The target is a YgjP-like metallopeptidase domain-containing protein from the Parcubacteria group: MWFVRGKKKVARRQSRRAPARDAHYAEYKEHAREIITARVAYWNQTYQFSYGRIAIKNQRRCWGSCSEKQNLNFNYKIIFLPEALMDYVVVHELCHLAELNHSKHFWAEVAKSFPEYKEHARHLERITHVPARGFPSSVVATQEILA

The starting binder is a nanobody (VHH) of 126 residues: EVQLVESGGGLVQPGGSLRLSCAASGRTSDLIPMAWFRQAPGQEREFVAGIYVNIKSTLYADSVRGRFTNSRDNSKNTLYLQMNSLRAEDTAVYYCAASEDILIGPEWEPSDFQYWGQGTLVTVSS

Structure prediction before any mutation:
């Protein structure tokens, strides 16, 4: 944070960048919806789960989530990831339709598509720079952690 | 260990064309945004063109839109810049850059990029 000389303005770095992040999200949101919707349909051929809506979000520290109402939420930014990581996030959230917590059953469902899911979780953590804090890096690494 | 090597610069007349290449080597699978920057003498590096390699989405500075085409051949880990209708103000050293951070944009700045090539000189002169 810094001051502009001769003015009584205090500009926080995050508030200065919010319009740029909103514009980036607005630019890519519908392209992300198209890609992510197709990937969900593709992977759900394996699982045949029922789900509600797919929503495209712009959360800072959450790549995806699954609600108790079976709605799937994905951060638009996952389309920029290597395809295997994007698909890992998609499958991770799909498997929450079977199990909301990260039990052995949940990971067994994920492993049907991604037997190397631990490696994918580490790769995602490396790219996102969001370390696991007292939890495995795969504990819905895409869920938002409030500051 | 990641290396970027530009090629294809040279001397060309106004209205001419050049194609720049940027070969990437080393651990490149995490290099998602890639870009071209240029620097004329006495100027700061400025953004020219960028690409999100995994979705092949390209971006251009207003000064080059419609004249330059940015593309990537993922099988060869090579970024291309096709420059058409070249003008004297396009004279610069052109740099290839890559970032491990997918959170850049829509304003692409040199500070967003961790890996840089050595540059290739493009001179547009009669």
């Amino acid at each position: 944070m810094w001051f502009v000389r001769g003015k009584k303005k205090v500009a926080r770095r995050q508030s200065r960048r919010a319009p740029a992040r909103d514009a980036h999200y607005a630019e890519y949101k519908e392209h992300a919806r198209e890609i992510i919707t197709a990937r969900v349909a593709y992977w759900n051929q394996t699982y045949q789960f029922s789900y509600g809506r797919i929503a495209i979000k712009n959360q800072r520290r959450c790549w995806g989530s699954c609600s108790e109402k079976q709605n799937l939420n994905f951060n638009y930014k996952i389309i920029f990831l290597p395809e295997a990581l994007m698909d890992y996030v998609v499958v991770h959230e799909l498997c929450h339709l079977a199990e909301l917590n990260h039990s052995k059953h949940f990971w067994a469902e994920v492993a049907k598509s991604f037997p190397e899911y631990k490696e994918h979780a580490r790769h995602l953590e490396r790219i996102t720079h969001v370390p696991a804090r007292g939890f495995p890096s795969s504990v819905v690494a895409t869920q938002e952690i409030l500051a | 260990e990641v290396q970027l090597v530009e090629s294809g610069g040279g001397l060309v007349q106004p209205g001419g064309s050049l194609r720049l290449s940027c070969a990437a080597s080393g651990r490149t699978s995490d290099l998602i945004p890639m870009a071209w920057f240029r620097q004329a003498p006495g100027q700061e590096r400025e953004f020219v063109a960028g690409i999100y390699v995994n979705i092949k989405s390209t971006l251009y500075a207003d000064s080059v839109r419609g004249r330059f085409t940015n593309s990537r051949d993922n099988s060869k880990n090579t970024l291309y810049l096709q420059m058409n209708s070249l003008r004297a103000e396009d004279t610069a050293v052109y740099y290839c850059a890559a970032s491990e951070d997918i959170l850049i944009g829509p304003e692409w700045e040199p500070s967003d990029f961790q890996y840089w090539g050595q540059g290739t000189l493009v001179t547009v002169s009669s």

The site combines helical stretches of the target, including H24, Y28, K77, F80 and H123, with loop residues such as W63, L81, P82 and I127. All three of the nanobody's binding loops, CDR1, CDR2 and CDR3, reach it. Numbering runs sequentially along each chain, with no antibody scheme.

However plausible they seem, the structures and binding effects here are computed, not measured. Each candidate is a mutated copy of the best binder so far, called the template, and is compared with it.

What does G105E in CDR3 do? Computed binding goes up sharply, and this candidate becomes the template. Glycine had no steady contact, and glutamate only grazes the target's R13, R17 and A20. The pose shifts, bringing binder I55 against target H31, I102 against target K77 and I104 against target R21, while a few other contacts, including binder D30's hydrogen bond, disappear. An acid may suit this arginine-rich stretch, but the gain could owe as much to the new pose.

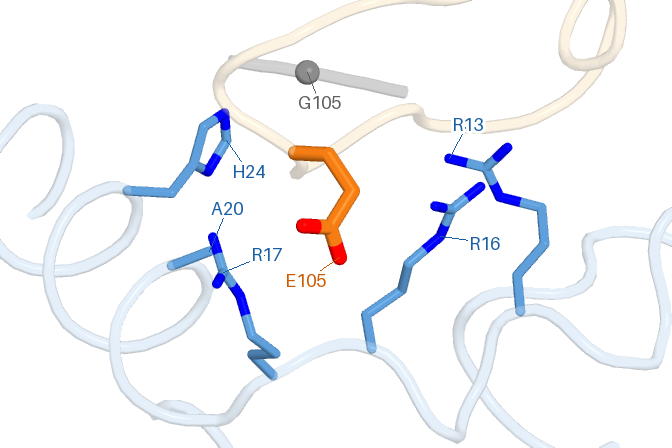
G105E near target R13, R17 and A20, with the old side chain gray, the new one orange and target residues blue. The close-ups each come from a single predicted structure, whose polar contacts are dashed; a bond that most other predictions lack is treated as absent in the text.

How do P33V in CDR1 and D101N in CDR3 fare together? The pair ranks better, and both are carried forward. Position 33 has no steady contact before or after. D101 only brushed the target's R126 to T128, whereas N101 packs on target T128 and hydrogen-bonds to it, backbone included. An amide can donate hydrogen bonds that aspartate cannot, which may explain the gain, though neither mutation is tested alone.

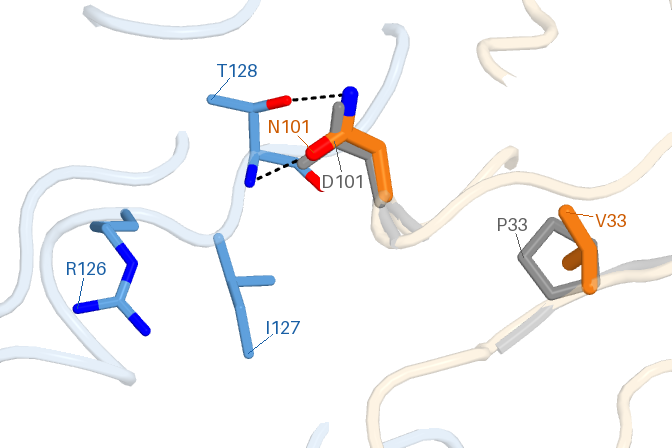
D101N and P33V, with the old binder laid onto the new pose and target R126, I127 and T128 drawn.

What about K56G in CDR2 with N101D, I104D and E105G in CDR3? This candidate ranks worse. D104 forms salt bridges with target R17 and K77, but the reversions cost N101's bonds to target T128 and the salt bridge that E105 makes to target R13 in the template. Position 56 has no steady contact either way. The new charge pairs apparently fail to cover the losses.

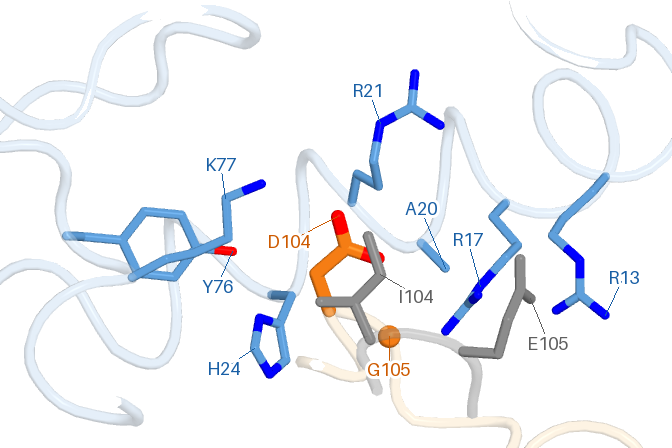
I104D and E105G among target R13, R17, R21, H24 and K77.

What happens with Y52V in CDR2? Computed binding goes down steeply, and no reliable pose emerges. The tyrosine hydrogen-bonds to target H24 and packs on target Y28 and F80. Valine has neither the ring nor the hydroxyl, so this single mutation probably removes an anchor.

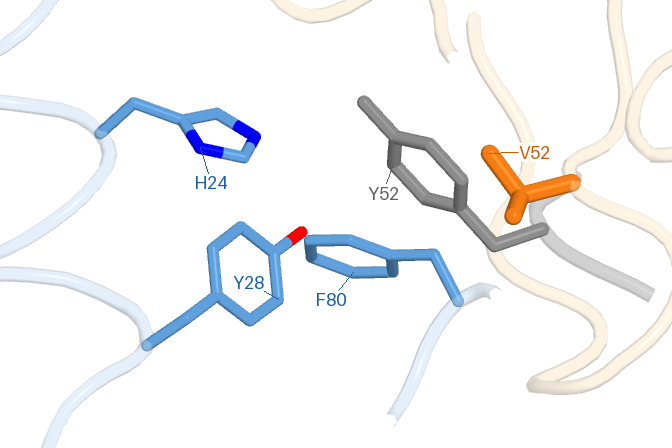
Y52V with target H24, Y28 and F80.

Does P110E in CDR3 make a difference? The ranking hardly moves, so the template stays. Neither residue holds a contact with the target. Nearby, binder E109 and D112 engage target R133, while N101 loses its packing on target T128, for no net benefit.

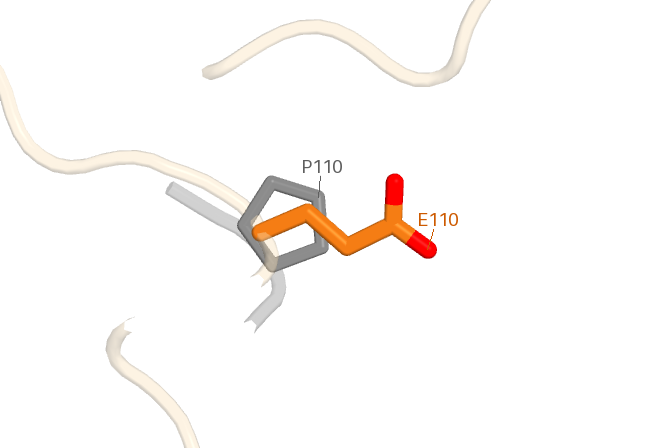
P110E, with no target residue close enough to be drawn.

How does the binder respond to N54F and S57M in CDR2 with I102L and P106F in CDR3? It ranks far worse, and the pose shifts. F54 gives up hydrogen bonds to the backbone of target I79 and L81, and M57 loses one to target Y28. L102 keeps target K77, F80 and T128 but lets go of W63, I127, H129 and V130. F106 finds new packing on the target's A23, H24 and E27, yet added nonpolar bulk seems a poor trade for those specific interactions.

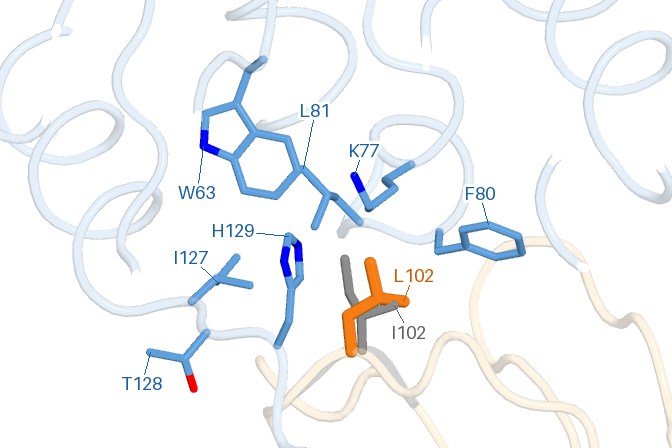
I102L among target W63, K77, F80, I127, T128 and H129.

What comes of S29T in CDR1 with L103V in CDR3? Computed binding is essentially unchanged. Binder position 29 skims target P82 either way, and valine loses only leucine's faint touch on target H24 and V130. Both positions appear peripheral.

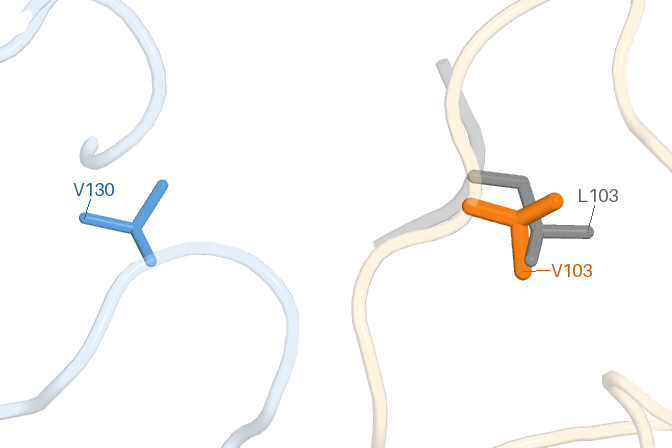
L103V beside target V130.

And Y52M with I104L? The candidate ranks much worse and has no dependable pose. Methionine cannot reproduce the tyrosine's ring or its hydrogen bond to target H24. Given Y52V, that may be explanation enough, leaving the effect of leucine at 104, where isoleucine packs on target R21 and H24, unknown.

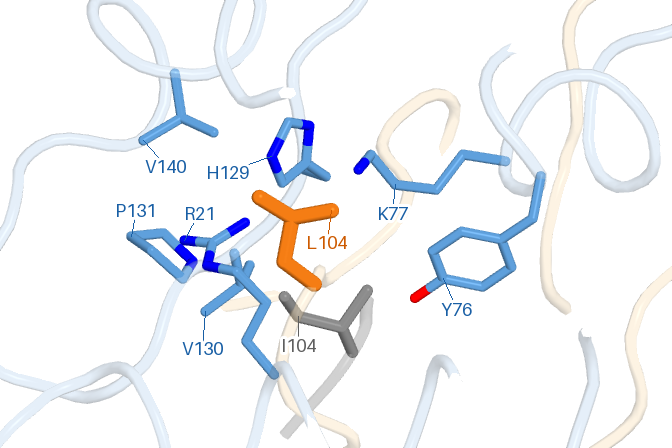
I104L, with the variant laid onto the earlier design's pose, near target R21, Y76, K77 and V130.

Where do Y52N and N54W, both in CDR2, lead? Computed binding goes down heavily, with the pose again uncertain. Asparagine at 52 is polar but probably too short to stand in for tyrosine. Tryptophan at 54 also replaces a small amide bonded to the backbone of target I79 and L81, so either mutation could contribute.

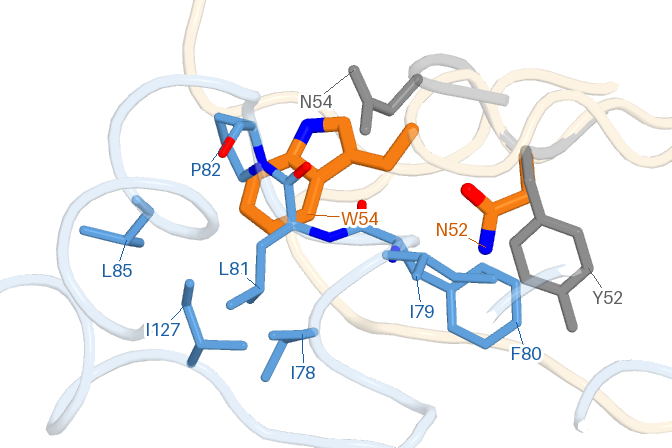
N54W and Y52N, with the variant laid onto the earlier design's pose, near target I79, F80, L81 and P82.

What is the effect of D30E in CDR1 with N54K? The candidate ranks about level with the template, which is retained. E30 still packs on target H123. K54 preserves both backbone hydrogen bonds and adds a salt bridge to target E83, suggesting that another donor can serve here. However, the pose shifts, and binder I102 loses target F80 while I104 loses target R21 and H24, perhaps cancelling any benefit.

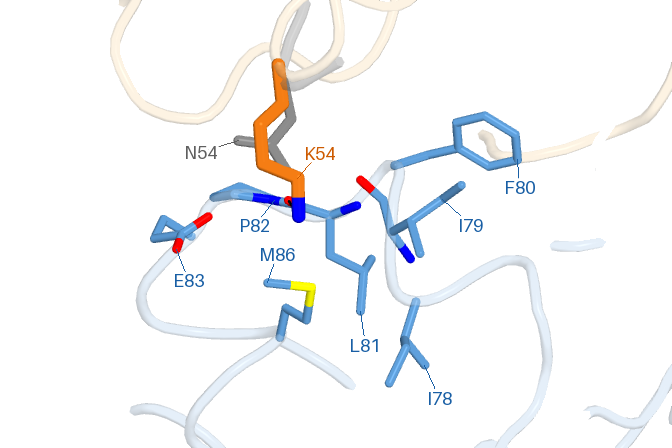
N54K beside target I79, L81, P82 and E83.

How do N101P, E105Y, P106D and E109D, all in CDR3, turn out? They rank far worse, in a shifted pose. Proline cannot donate a hydrogen bond, and position 101 loses its hold on target T128. Y105 gives up the salt bridge to target R13, and D109 only grazes that residue. D106 gains contacts with target R21 and H24, but the losses at 101 and 105 plausibly weigh more.

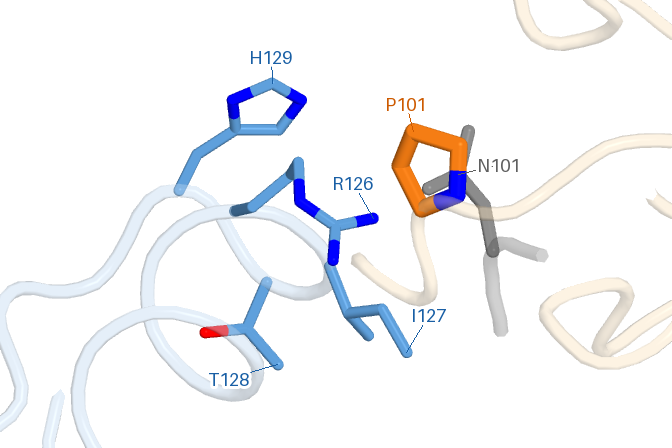
N101P beside target R126, I127, T128 and H129.

What does I55V in CDR2 change? Computed binding holds about steady, and the template keeps isoleucine. The shorter valine no longer reaches target Y28 or H31 but still packs on target I79 and F80. That nonpolar pair may be the part of the contact that matters.

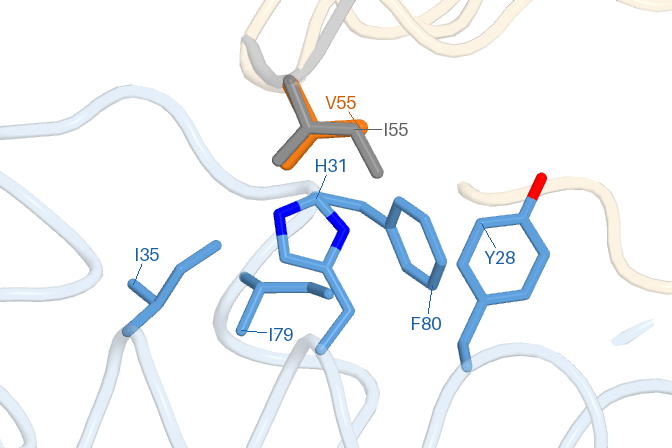
I55V among target Y28, H31, I79 and F80.

How does the set D30L and I32L in CDR1 with N54I and L59I in CDR2 perform? Computed binding goes down a long way, and the pose moves. L30 loses target H123, L32 loses target F80, and I59 merely brushes target Y28. I54, like phenylalanine earlier, cannot hydrogen-bond through its side chain to the target backbone. That is a likely cost, though it cannot be separated from the others.

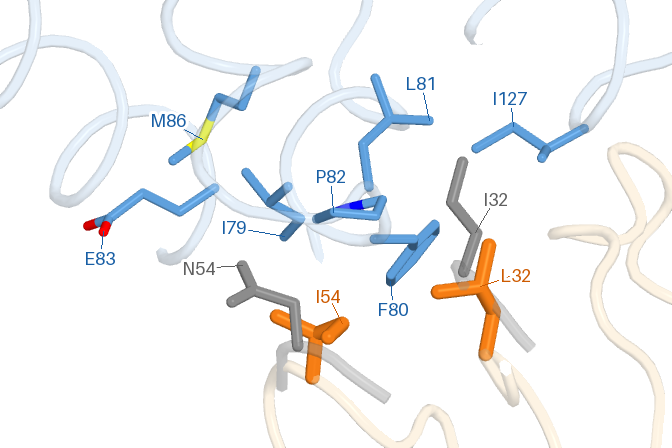
I32L and N54I near target I79, F80, L81, P82 and I127.

What follows from Y52S with E109D? This pair ranks much worse and yields no trustworthy pose. Serine keeps a hydroxyl but lacks the ring that packs on target Y28 and F80 and carries the hydroxyl out to H24. Binder E109 had no steady contact to lose, so position 52 is the likelier cause.

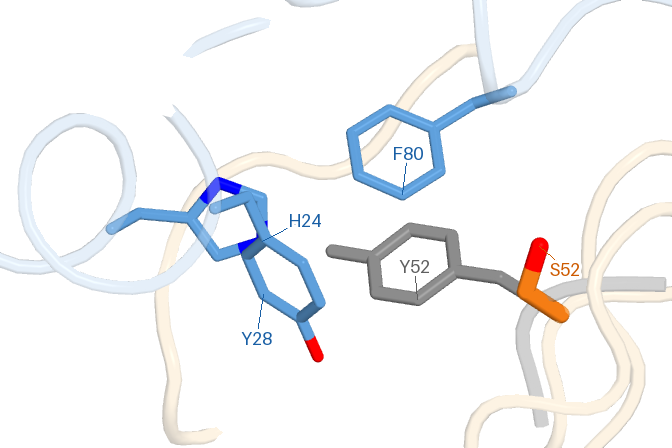
Y52S with target H24, Y28 and F80.

What do D30Y, K56G, E109D and Q114A, spread over all three loops, do together? Computed binding goes up, and all four enter the template. Y30 packs on target H123 as aspartate did, perhaps with a broader face, while positions 56 and 114 still have no steady contact. D109 and binder D112 engage target R133, and binder N54 adds packing on target E83. Similar R133 contacts brought no gain with P110E, so the source of the improvement is unclear.

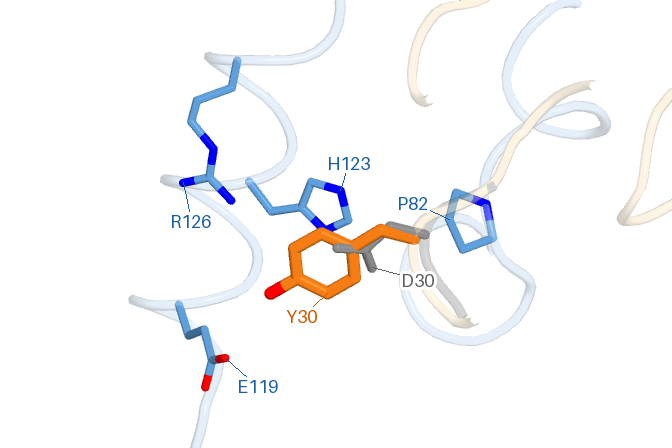
D30Y near target P82, E119, H123 and R126.

What about N54Q with D109Y? The ranking is much the same, and neither is kept. Q54 trades the backbone hydrogen bonds to target I79 and L81 for one to target E83, again suggesting room for different donors. Y109 loses target R133, a contact that therefore looks dispensable.

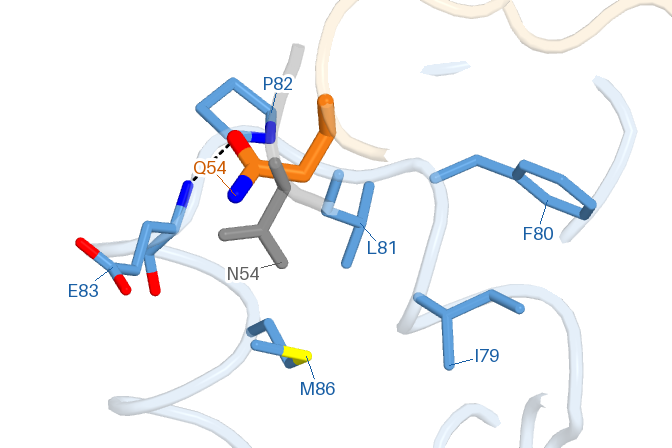
N54Q beside target I79, L81 and E83.

How do E100L and I102Q in CDR3 compare with the template? They rank worse. Position 100 only skims target I127 in either form. I102 packed on target W63, K77, F80, I127 and H129 and paired its backbone with target T128 and V130, whereas Q102 just packs on V130. Neighboring binder residues take over some contacts, but a polar amide seems ill suited to this largely nonpolar pocket.

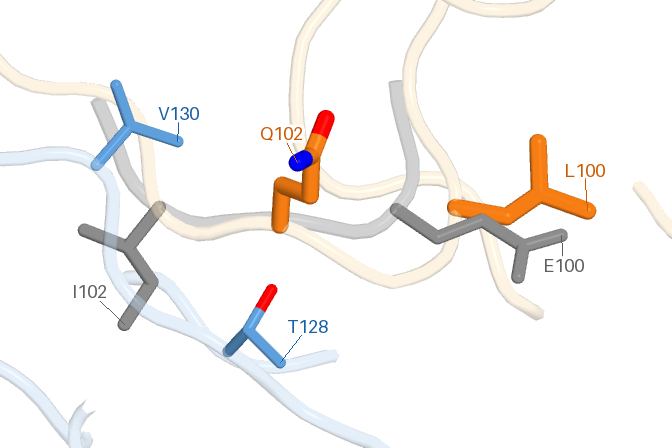
I102Q and E100L, with the old binder laid onto the new pose and target T128 and V130 drawn.

What results from Y52V with I102F, L103F and I104T? Computed binding goes down markedly, and the pose shifts. V52 retains only target F80, and T104 only target H24. F102 makes glancing contacts and loses the backbone pairing, while F103 leaves target V130. Y52V was damaging alone, so the cost of the other mutations is uncertain.

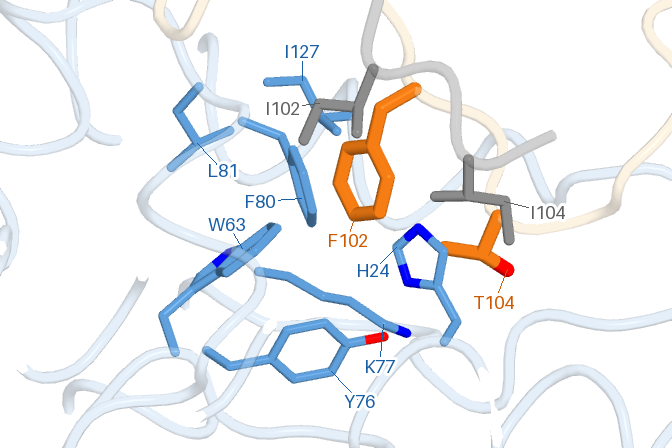
I102F and I104T among target H24, W63, K77, F80 and I127.

The best design overall is the last template, carrying D30Y, P33V, K56G, D101N, G105E, E109D and Q114A. It ranks far better than the start, with a confidently predicted interface: EVQLVESGGGLVQPGGSLRLSCAASGRTSYLIVMAWFRQAPGQEREFVAGIYVNIGSTLYADSVRGRFTNSRDNSKNTLYLQMNSLRAEDTAVYYCAASENILIEPEWDPSDFAYWGQGTLVTVSS

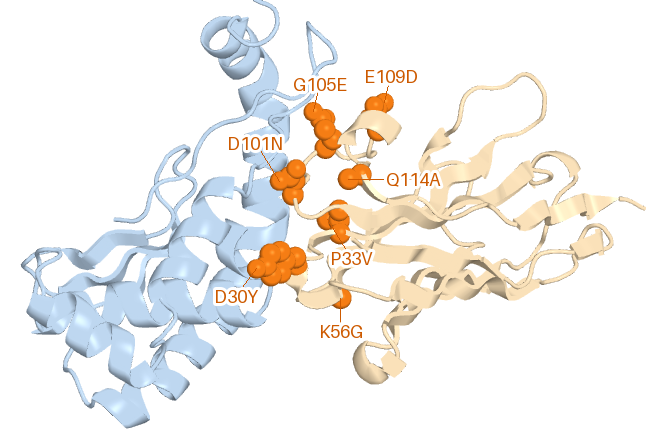
The whole final complex, with the target pale blue, the binder pale orange and side chains that differ from the start as orange spheres.

For this target, the predictions favor a binder that surrounds target F80 with I32, Y52, I55 and I102. Tyrosine at 52 is the clearest requirement, since every candidate that replaces it ranks far worse. Position 55 accepts isoleucine or valine, while 102 appears to prefer isoleucine, its backbone paired with target T128 and V130. Around this core, the predictions favor hydrogen-bond donors: asparagine at 101 for target T128, asparagine, lysine or glutamine at 54 for the backbone from target I79 to E83, and probably serine at 57 for target Y28.

Glutamate at 105 gives the one large gain traceable to a single mutation, although its partner varies, ending as target A132 and R133. Tyrosine at 30 and isoleucine at 104 fit against target H123 and R21, respectively, but their individual worth is untested. The predictions argue against replacing Y52, putting nonpolar side chains at 54, disturbing 101 and 102, or adding salt bridges at the expense of established packing.